Designing an antibody Fv against a HAD family hydrolase

The target is a HAD family hydrolase from Mycobacteriaceae: MKTVTIAFDVDGTLRDNTITDAYVANERIRTLLITLAGMKNTRIMVWSGGGEGYARRAADAMGIVKYVDVYADKGYGGYDAEGRPIFHTDLLPDIAFDDIEECELGALNLIVDEKGFTPGYVPPGDRPSRT

The starting Fv, numbered sequentially along each chain: VH: EVKLEESGGGLVQPGGSMKLSCATSGFEFDIVVFDWVRQSPEKGLEWVAEINTEKNKGATYYAESVKGRFTISRDDSKRRVYLQMNTLRAEDTGIYYCTGRLYDKPELAYWGQGTLVTVSA VL: DVVMTQTPLSLPVSLGNQASISCRSSQSLLVGRSTNILHWYLQKPGQSPKLLIYKASKRFSGVPDRFSGSGSGTDFTLKISRVEAEDLGVYFCSQSLRRPITFGSGTKLEIK

Computed backbone of the complex, before any changes:
């Protein structure tokens, strides 16, 4: 049975999108990571353009180290001439969770916002009245 | 609490030199890109310089108006950012802000309170 | 360099009314399908600029929901649905897609 590698970006995906050292977790994505870590033939990877060391520190701060199999560097290299982010990595996870739409580093890519929803999603309880 | 605190501004004559410092706390210094931005009544907000993380080789970039005269640097062990300003001109007068942003985010998310630089005879 | 043009330069408004500020860029700020590298800052009197809206429409942490941003490409709008006294100051748009990072000249929001 082939192992499915599922990658989670740190900033804006597993945690808030701030520079603080408070590491406020995106609880929906953190819970998803924990749930998927319990599945057979699954490898959990946490990675960051800030580097492998930062990815490991963030996972520790958010209490998820025991669920993570691999820490990696996304190889962030700035922006290209069209303004798209450059990532120098040979890793190709099967599924990648990320908040950056242009960051298509997995075979399947799931783009999430800082609350763990599809960007632009409004939960039913928060929708404005129909008028 | 994210804190950026500029110091080192003051009065200087044209052609003189000055070194600004930015003391930082409350965040992981090694993942932050820093920019200097200045503000004057004549030109408004004007980007001056950028310094990337050590992971990205500390790459630096400068506004054309300051290239060759200003040098941005960082000291990760001291958690400080610096701007060495040489051959100062009257048009360099303004409030200088130290700013911080995550390595892969384009927005200048955090700003210090600024330090005033006055270049006058 | 990307030129950022704001209108109006001065915007008197009554408390509780809506305010709308326009920003135009000399080059498209759109990346990919929907990401615009356009940001809004507020500088209150005696303070440094503070980030309000990033990537055209996303509110920064702690920013009230009466602030909203919209637009794509070269034309962008910041709206304040119900102006409060603490909203007074100078609003700047900025692009950071291309170096040098550039800013609009500012819109001063004043009580009418």
């Amino acid at each position: 049975m082939k192992t499915v590698t599922i990658a989670f970006d740190v900033d804006g995906t597993l945690r808030d999108n701030t520079i603080t050292d408070a590491y406020v977790a995106n609880e929906r994505i953190r819970t998803l990571l924990i749930t998927l870590a319990g599945m057979k033939n699954t490898r959990i990877m946490v990675w960051s353009g800030g580097g492998e060391g930062y990815a490991r520190r963030a996972a520790d701060a958010m209490g998820i180290v025991k669920y993570v199999d691999v820490y990696a560097d996304k190889g962030y290299g700035g922006y290209d001439a069209e303004g798209r982010p450059i990532f120098h990595t040979d890793l190709l996870p099967d599924i990648a969770f990320d908040d950056i739409e242009e960051c298509e580093l997995g075979a399947l890519n799931l783009i999430v916002d800082e609350k763990g929803f599809t960007p632009g999603y409004v939960p039913p309880g928060d929708r404005p009245s129909r008028t | 609490e994210v804190k950026l605190e500029e110091s080192g501004g003051g009065l200087v004559q044209p052609g003189g030199s000055m070194k600004l410092s930015c003391a930082t706390s409350g965040f992981e210094f090694d993942i932050v890109v820093f920019d200097w931005v200045r503000q004057s009544p004549e030109k408004g907000l004007e980007w001056v310089a950028e310094i990337n993380t050590e992971k990205n080789k500390g790459a630096t970039y400068y506004a054309e108006s300051v290239k060759g005269r200003f040098t941005i640097s960082r000291d990760d062990s001291k958690r400080r950012v610096y701007l060495q300003m040489n051959t100062l001109r009257a048009e360099d007068t303004g409030i200088y802000y130290c700013t911080g942003r995550l390595y892969d985010k384009p927005e200048l998310a955090y700003w210090g309170q600024g330090t005033l630089v006055t270049v006058s005879a | 360099d990307v030129v950022m043009t704001q209108t109006p330069l001065s915007l008197p408004v009554s408390l509780g009314n809506q305010a709308s500020i326009s920003c135009r860029s000399s080059q498209s700020l759109l990346v990919g399908r929907s990401t615009n590298i356009l940001h809004w800052y507020l500088q209150k009197p005696g303070q440094s600029p503070k980030l309000l809206i990033y990537k055209a429409s996303k509110r920064f942490s702690g920013v009230p929901d009466r602030f909203s941003g919209s637009g794509s490409g070269t034309d962008f709008t910041l709206k304040i649905s119900r102006v409060e006294a603490e909203d007074l100051g100078v609003y700047f748009c900025s692009q950071s897609l291309r170096r040098p990072i550039t800013f609009g000249s500012g819109t001063k929001l004043e009580i009418k």

All structures here, and all gains, losses and ties, are computed estimates rather than measurements.

1. Problem: The starting Fv is the first parent. Its VH Phe27 rests against target Ile19, and VH Pro106 grazes target Tyr79. How does VH Phe27His with Pro106Val compare? Solution: It probably matches the parent, which stays. Histidine keeps the Ile19 contact and valine settles against Tyr79, apparently too small a change to matter.

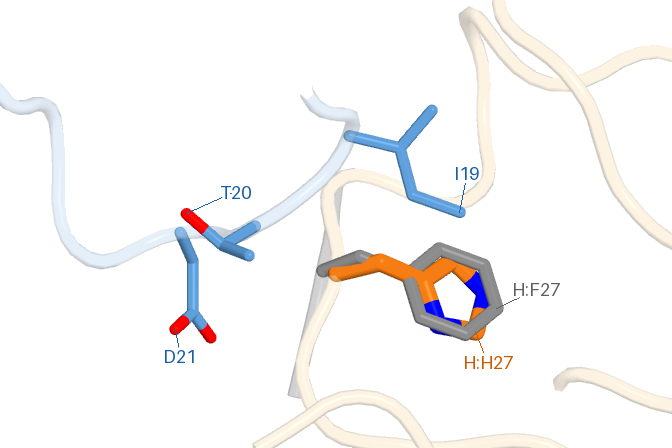
VH Phe27His beside target Ile19, Thr20 and Asp21, with the old side chain gray, the new orange and the target blue. Dashes in these pictures mark polar contacts in a single prediction; some don't hold up in repeat predictions, and the text doesn't count them.

2. Problem: VH Leu102, in CDR-H3, touches target Asp11 and shares target Ile19 with VH Phe27. Would VH Phe27Trp with Leu102Val improve on the parent? Solution: No, the predicted change is lateral. Both replacements keep their partners, suggesting some latitude in size here.

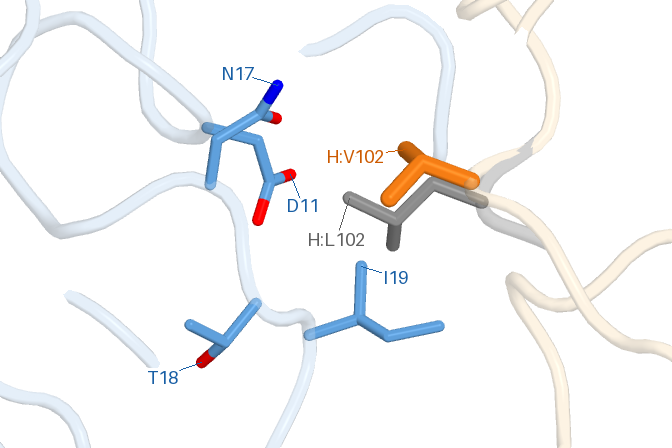
VH Leu102Val near target Asp11 and Ile19.

3. Problem: VH Lys55, in CDR-H2, lies along target Gly49 to Gly51 and salt-bridges target Asp73. VH Asp104 touches target Tyr76, near the like-charged target Asp9. Is binding lost with VH Lys55Asn and Asp104Trp? Solution: Yes, predicted binding declines. Asparagine keeps only a hydrogen bond to the Gly49 backbone. Tryptophan meets target Asp11, Tyr76 and Ile100, but its CDR-H3 neighbours lose contacts with target Asp11 and Asp99. Its bulk may disturb the loop, though either edit could be responsible.

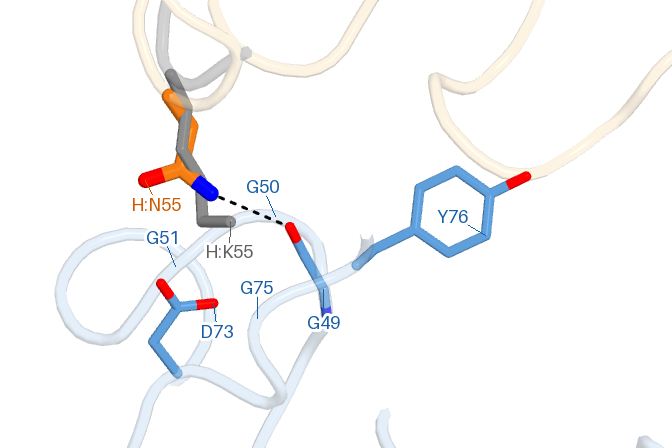
VH Lys55Asn near target Gly49, Gly50 and Asp73.

4. Problem: VH Tyr103 hydrogen-bonds to target Asp11, Ser48 and the Gly49 and Gly50 backbone, and leans on target Tyr76. VH Phe27 covers target Ile19. What do VH Phe27Asp and Tyr103Arg do to recognition? Solution: Predicted recognition suffers badly, and the complex cannot be modelled reliably. No contacts are available to explain this, though replacing two packed rings with charges is plausibly costly.

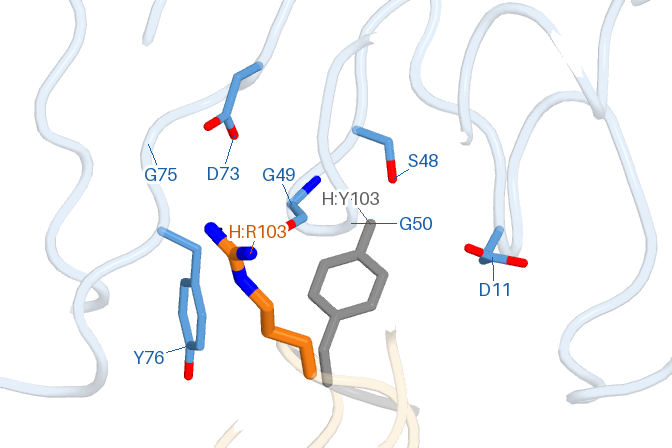
VH Tyr103Arg with target Asp11, Ser48, Gly49 and Gly50.

5. Problem: VH Lys55 and Tyr103 both contact the target's glycine loop. How does VH Lys55Asn with Tyr103His compare with the parent? Solution: It probably outperforms it, and becomes the new parent. Asparagine hydrogen-bonds to target Asp73 and the Gly49 backbone, while histidine keeps the bonds to target Asp11, Ser48 and Gly50. VH Glu28 gains a backbone bond to target Ile19. Smaller polar residues may let the loops seat better, but the credit belongs to the pair.

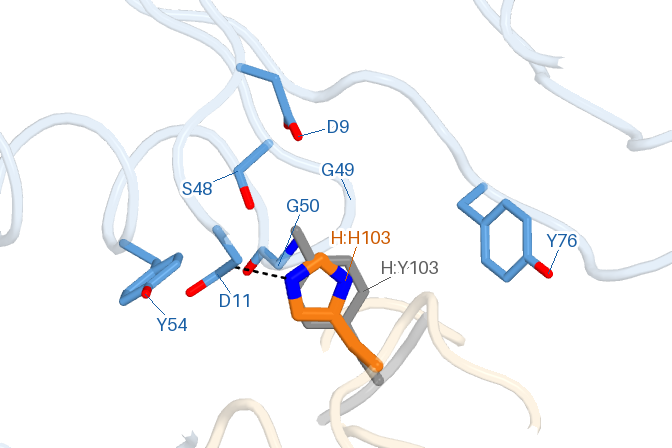
VH Tyr103His among target Asp11, Ser48, Gly49 and Gly50.

6. Problem: VH Asn55 bonds to target Gly49 and Asp73, while VL Gly32, in CDR-L1, just brushes target Glu102. Would VH Asn55Thr with VL Gly32Lys be an improvement? Solution: No, a setback is predicted. Threonine bonds to the target Gly50 backbone instead, and lysine salt-bridges target Glu104. Losing asparagine's bonds may outweigh the new charge pairing, although the edits are not separated.

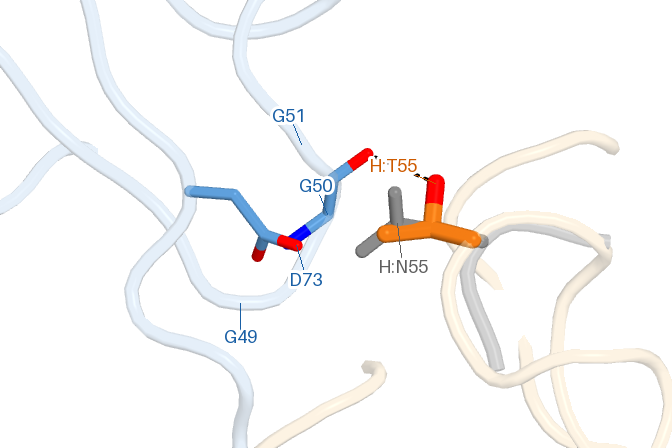
VH Asn55Thr beside target Gly49, Gly50 and Asp73.

7. Problem: In CDR-H3, VH Lys105 salt-bridges target Asp99, and VH Pro106 has no lasting partner. Is binding lost with VH Lys105Arg and Pro106Arg? Solution: No, predicted binding is gained, and both edits join the parent. VH Arg105 trades the salt bridge for a hydrogen bond to target Asn17. VH Arg106 lies against target Tyr79 and hydrogen-bonds to it and to the target Gly83 backbone. Arginine's reach and multiple donors probably suit this patch, though either edit may contribute.

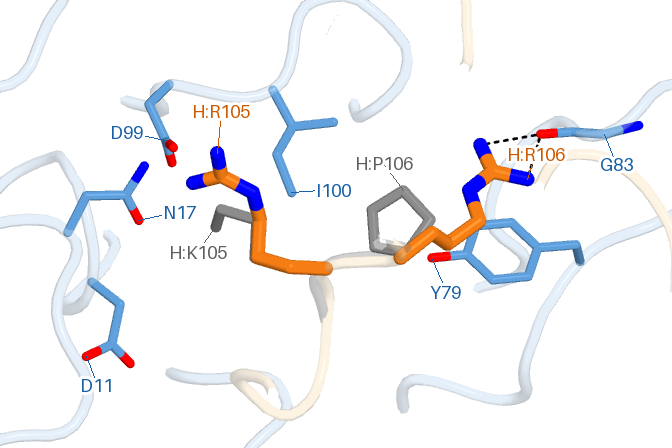
VH Lys105Arg and Pro106Arg with target Asn17, Tyr79, Gly83 and Asp99.

8. Problem: VH Ile31, in CDR-H1, touches target Tyr54, and VH Leu102 touches target Asp11 and Ile19. How do VH Ile31Val and Leu102Thr affect recognition? Solution: Modelled recognition looks essentially the same, so the parent stays. Both smaller residues keep these contacts, and valine adds target Gly50. Modest trimming seems tolerable.

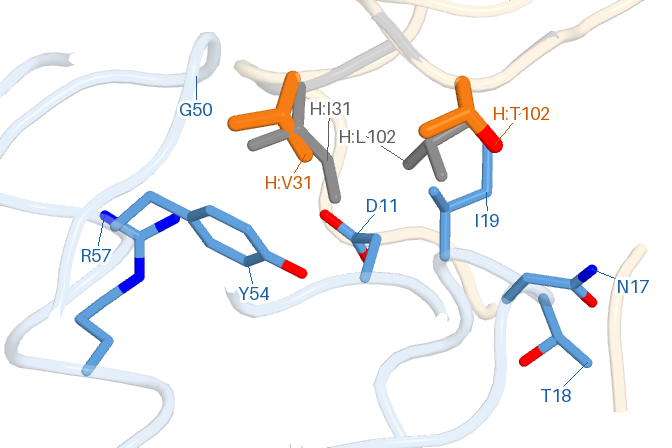
VH Leu102Thr and Ile31Val near target Asp11, Ile19 and Tyr54.

9. Problem: VH Glu28 bonds to target Ile19, Tyr23 and Arg57. VH Asp104 now touches target Ile100, still near target Asp9. How does VH Glu28Asp with Asp104Leu compare? Solution: It probably matches the parent and is not kept. The shorter acid retains those bonds, while leucine nestles among target Tyr76, Phe87 and Ile100. The contacts do not explain why extra packing and relief of like charges bring no gain.

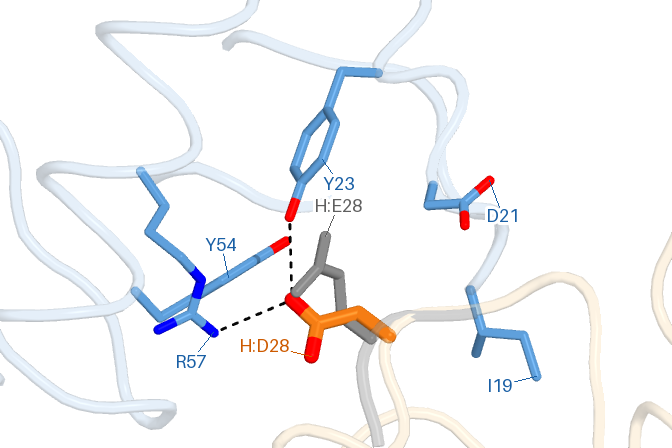
VH Glu28Asp beside target Ile19, Tyr23 and Arg57.

10. Problem: VH Arg106 bonds to target Tyr79 and Gly83, and VL Thr35 to target Glu102. Would VH Arg106Trp with VL Thr35His improve on the parent? Solution: No, a large setback is predicted. Tryptophan still touches Tyr79 and histidine meets target Glu101, but all three hydrogen bonds disappear. Packing alone apparently cannot replace them.

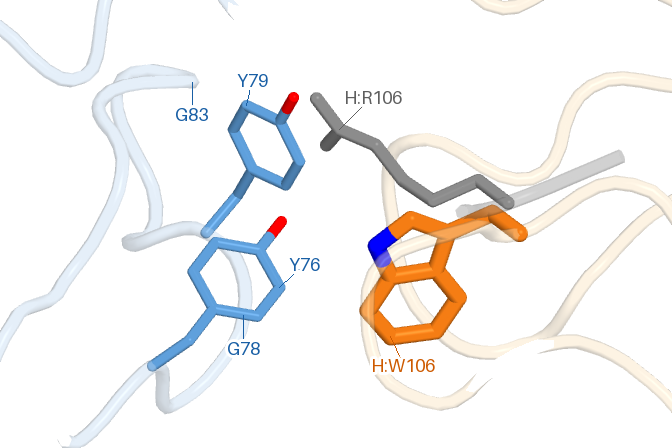
VH Arg106Trp near target Tyr79 and Gly83.

11. Problem: VH Asn55 and His103 hold the target's glycine loop, along with its Asp73, Asp11 and Ser48. Is binding lost with the reversions VH Asn55Lys and His103Tyr? Solution: No, predicted binding is preserved, and the parent stays. Lysine regains its Asp73 salt bridge, and tyrosine touches target Tyr76 but lacks the Asp11 bond. The advantage in variant 5 may depend on context, since CDR-H3 now carries two added arginines.

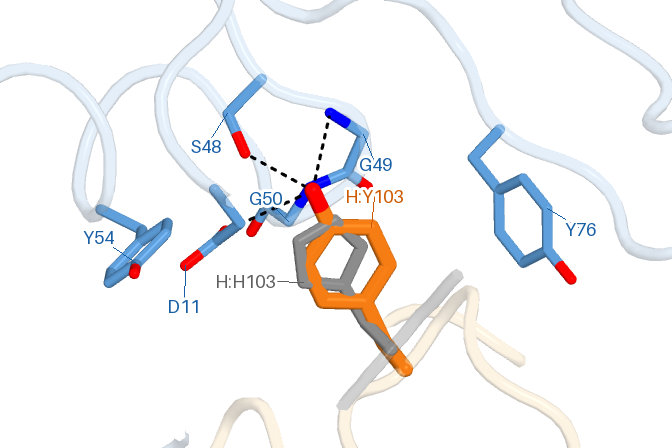
VH His103Tyr among target Asp11, Ser48 and Tyr76.

12. Problem: VH Asp104 touches target Ile100, and VL Ser34 hydrogen-bonds to target Glu101. What happens to recognition with VH Asp104Val and VL Ser34Arg? Solution: It is predicted to stay about level, and neither edit is kept. Valine contacts target Tyr76 and Ile100, and arginine salt-bridges Glu101. VH His103 loses its bond to target Asp11, perhaps offsetting the additions.

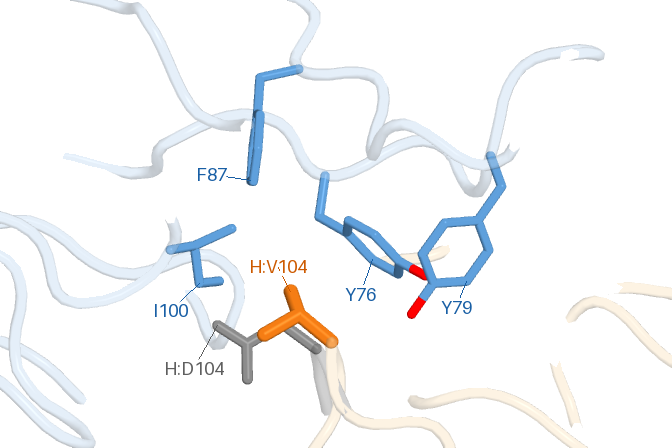
VH Asp104Val with target Tyr76, Tyr79, Phe87 and Ile100.

13. Problem: VH Asp104 sits by target Asp9 and Ile100, and VH Arg106 holds target Tyr79 and Gly83. How does VH Asp104Leu with Arg106Glu compare? Solution: It probably falls far below the parent. Leucine reaches target Tyr76, but glutamate finds no stable partner, and VL loses contacts with target Ala81 and Arg84. Since variant 9 tolerates this leucine, the charge reversal is the likelier cause.

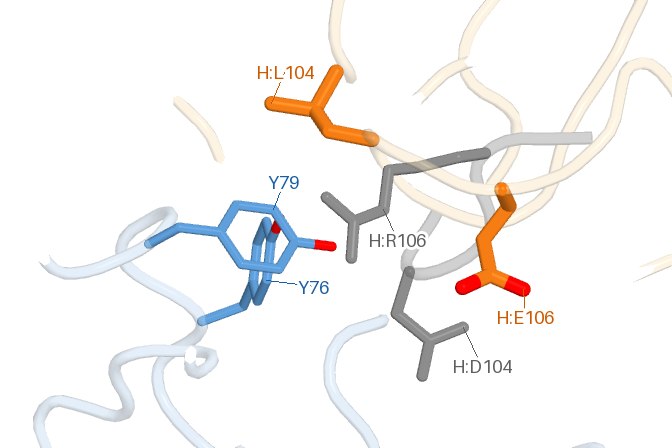
VH Asp104Leu and Arg106Glu near target Tyr76 and Tyr79, with the parent overlaid on the variant's pose.

14. Problem: VH Ile31 rests on target Tyr54, and VH Tyr110, in CDR-H3, on target Ile19. Would VH Ile31Met with Tyr110Ala be an improvement? Solution: No, a setback is expected. Methionine touches target Gly50 and Tyr54, but alanine scarcely reaches Ile19, and hydrogen bonds to target Asp73 and Ser48 vanish elsewhere. The missing ring or the longer methionine may unsettle the fit.

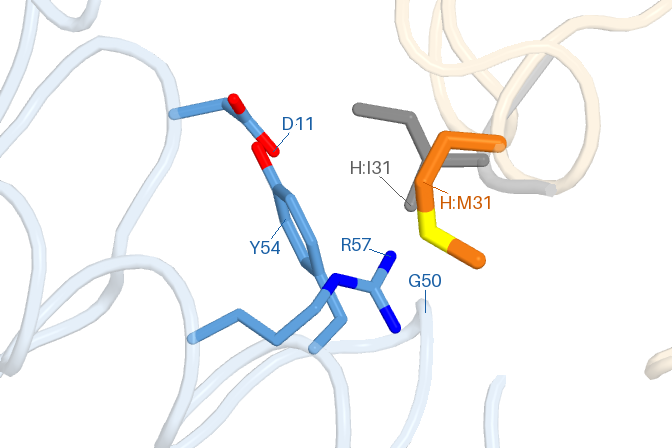
VH Ile31Met near target Gly50 and Tyr54.

15. Problem: VH Ile31 contacts target Tyr54, and VH His103 bonds to target Asp11, Ser48 and Gly50. Is binding lost with VH Ile31Asp and His103Tyr? Solution: Yes, predicted binding falls sharply. Aspartate salt-bridges target Arg57, but tyrosine lacks the Asp11 and Gly50 bonds, and VH Glu28 lets go of target Tyr23. Variant 11 tolerates this tyrosine, albeit alongside VH Lys55, so a third acid beside VH Glu28 and Asp30 is the stronger suspect.

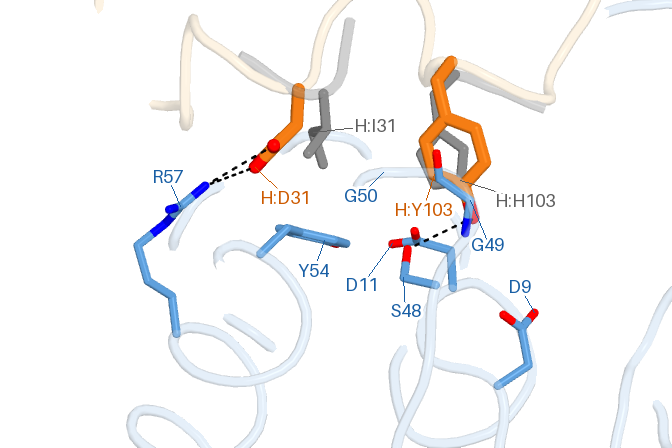
VH His103Tyr and Ile31Asp with target Asp11, Ser48, Tyr54 and Arg57.

The best design is variant 7, carrying VH Lys55Asn, Tyr103His, Lys105Arg and Pro106Arg. It is predicted to be far better than the start, with a confidently modelled interface: VH: EVKLEESGGGLVQPGGSMKLSCATSGFEFDIVVFDWVRQSPEKGLEWVAEINTENNKGATYYAESVKGRFTISRDDSKRRVYLQMNTLRAEDTGIYYCTGRLHDRRELAYWGQGTLVTVSA VL: DVVMTQTPLSLPVSLGNQASISCRSSQSLLVGRSTNILHWYLQKPGQSPKLLIYKASKRFSGVPDRFSGSGSGTDFTLKISRVEAEDLGVYFCSQSLRRPITFGSGTKLEIK

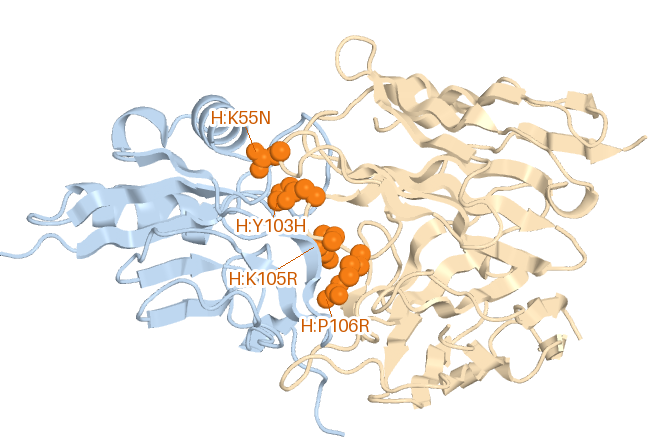
The final complex, with the target pale blue, the binder pale orange and side chains changed from the start as orange spheres.

The predictions favor hydrogen bonding at the centre of the site: arginine at VH 106 for target Tyr79 and Gly83, paired with arginine at VH 105, and histidine at VH 103 with asparagine at VH 55 for the target's glycine loop. With the arginines present, VH Tyr103 with Lys55 serves about equally.

Around this centre, they favor rings at VH 27 and 110 against target Ile19, an acid at VH 28 for target Arg57, a branched hydrophobic residue at VH 31 for target Tyr54, and VL Thr35 for target Glu102. VH 102 and 104 accept several small or medium side chains.

They disfavor variants with tryptophan or glutamate at VH 106, arginine at VH 103, aspartate at VH 27 or 31, tryptophan at VH 104, threonine at VH 55 or alanine at VH 110, though each warning comes from paired edits. Keeping the existing hydrogen bonds appears to matter more than adding a salt bridge.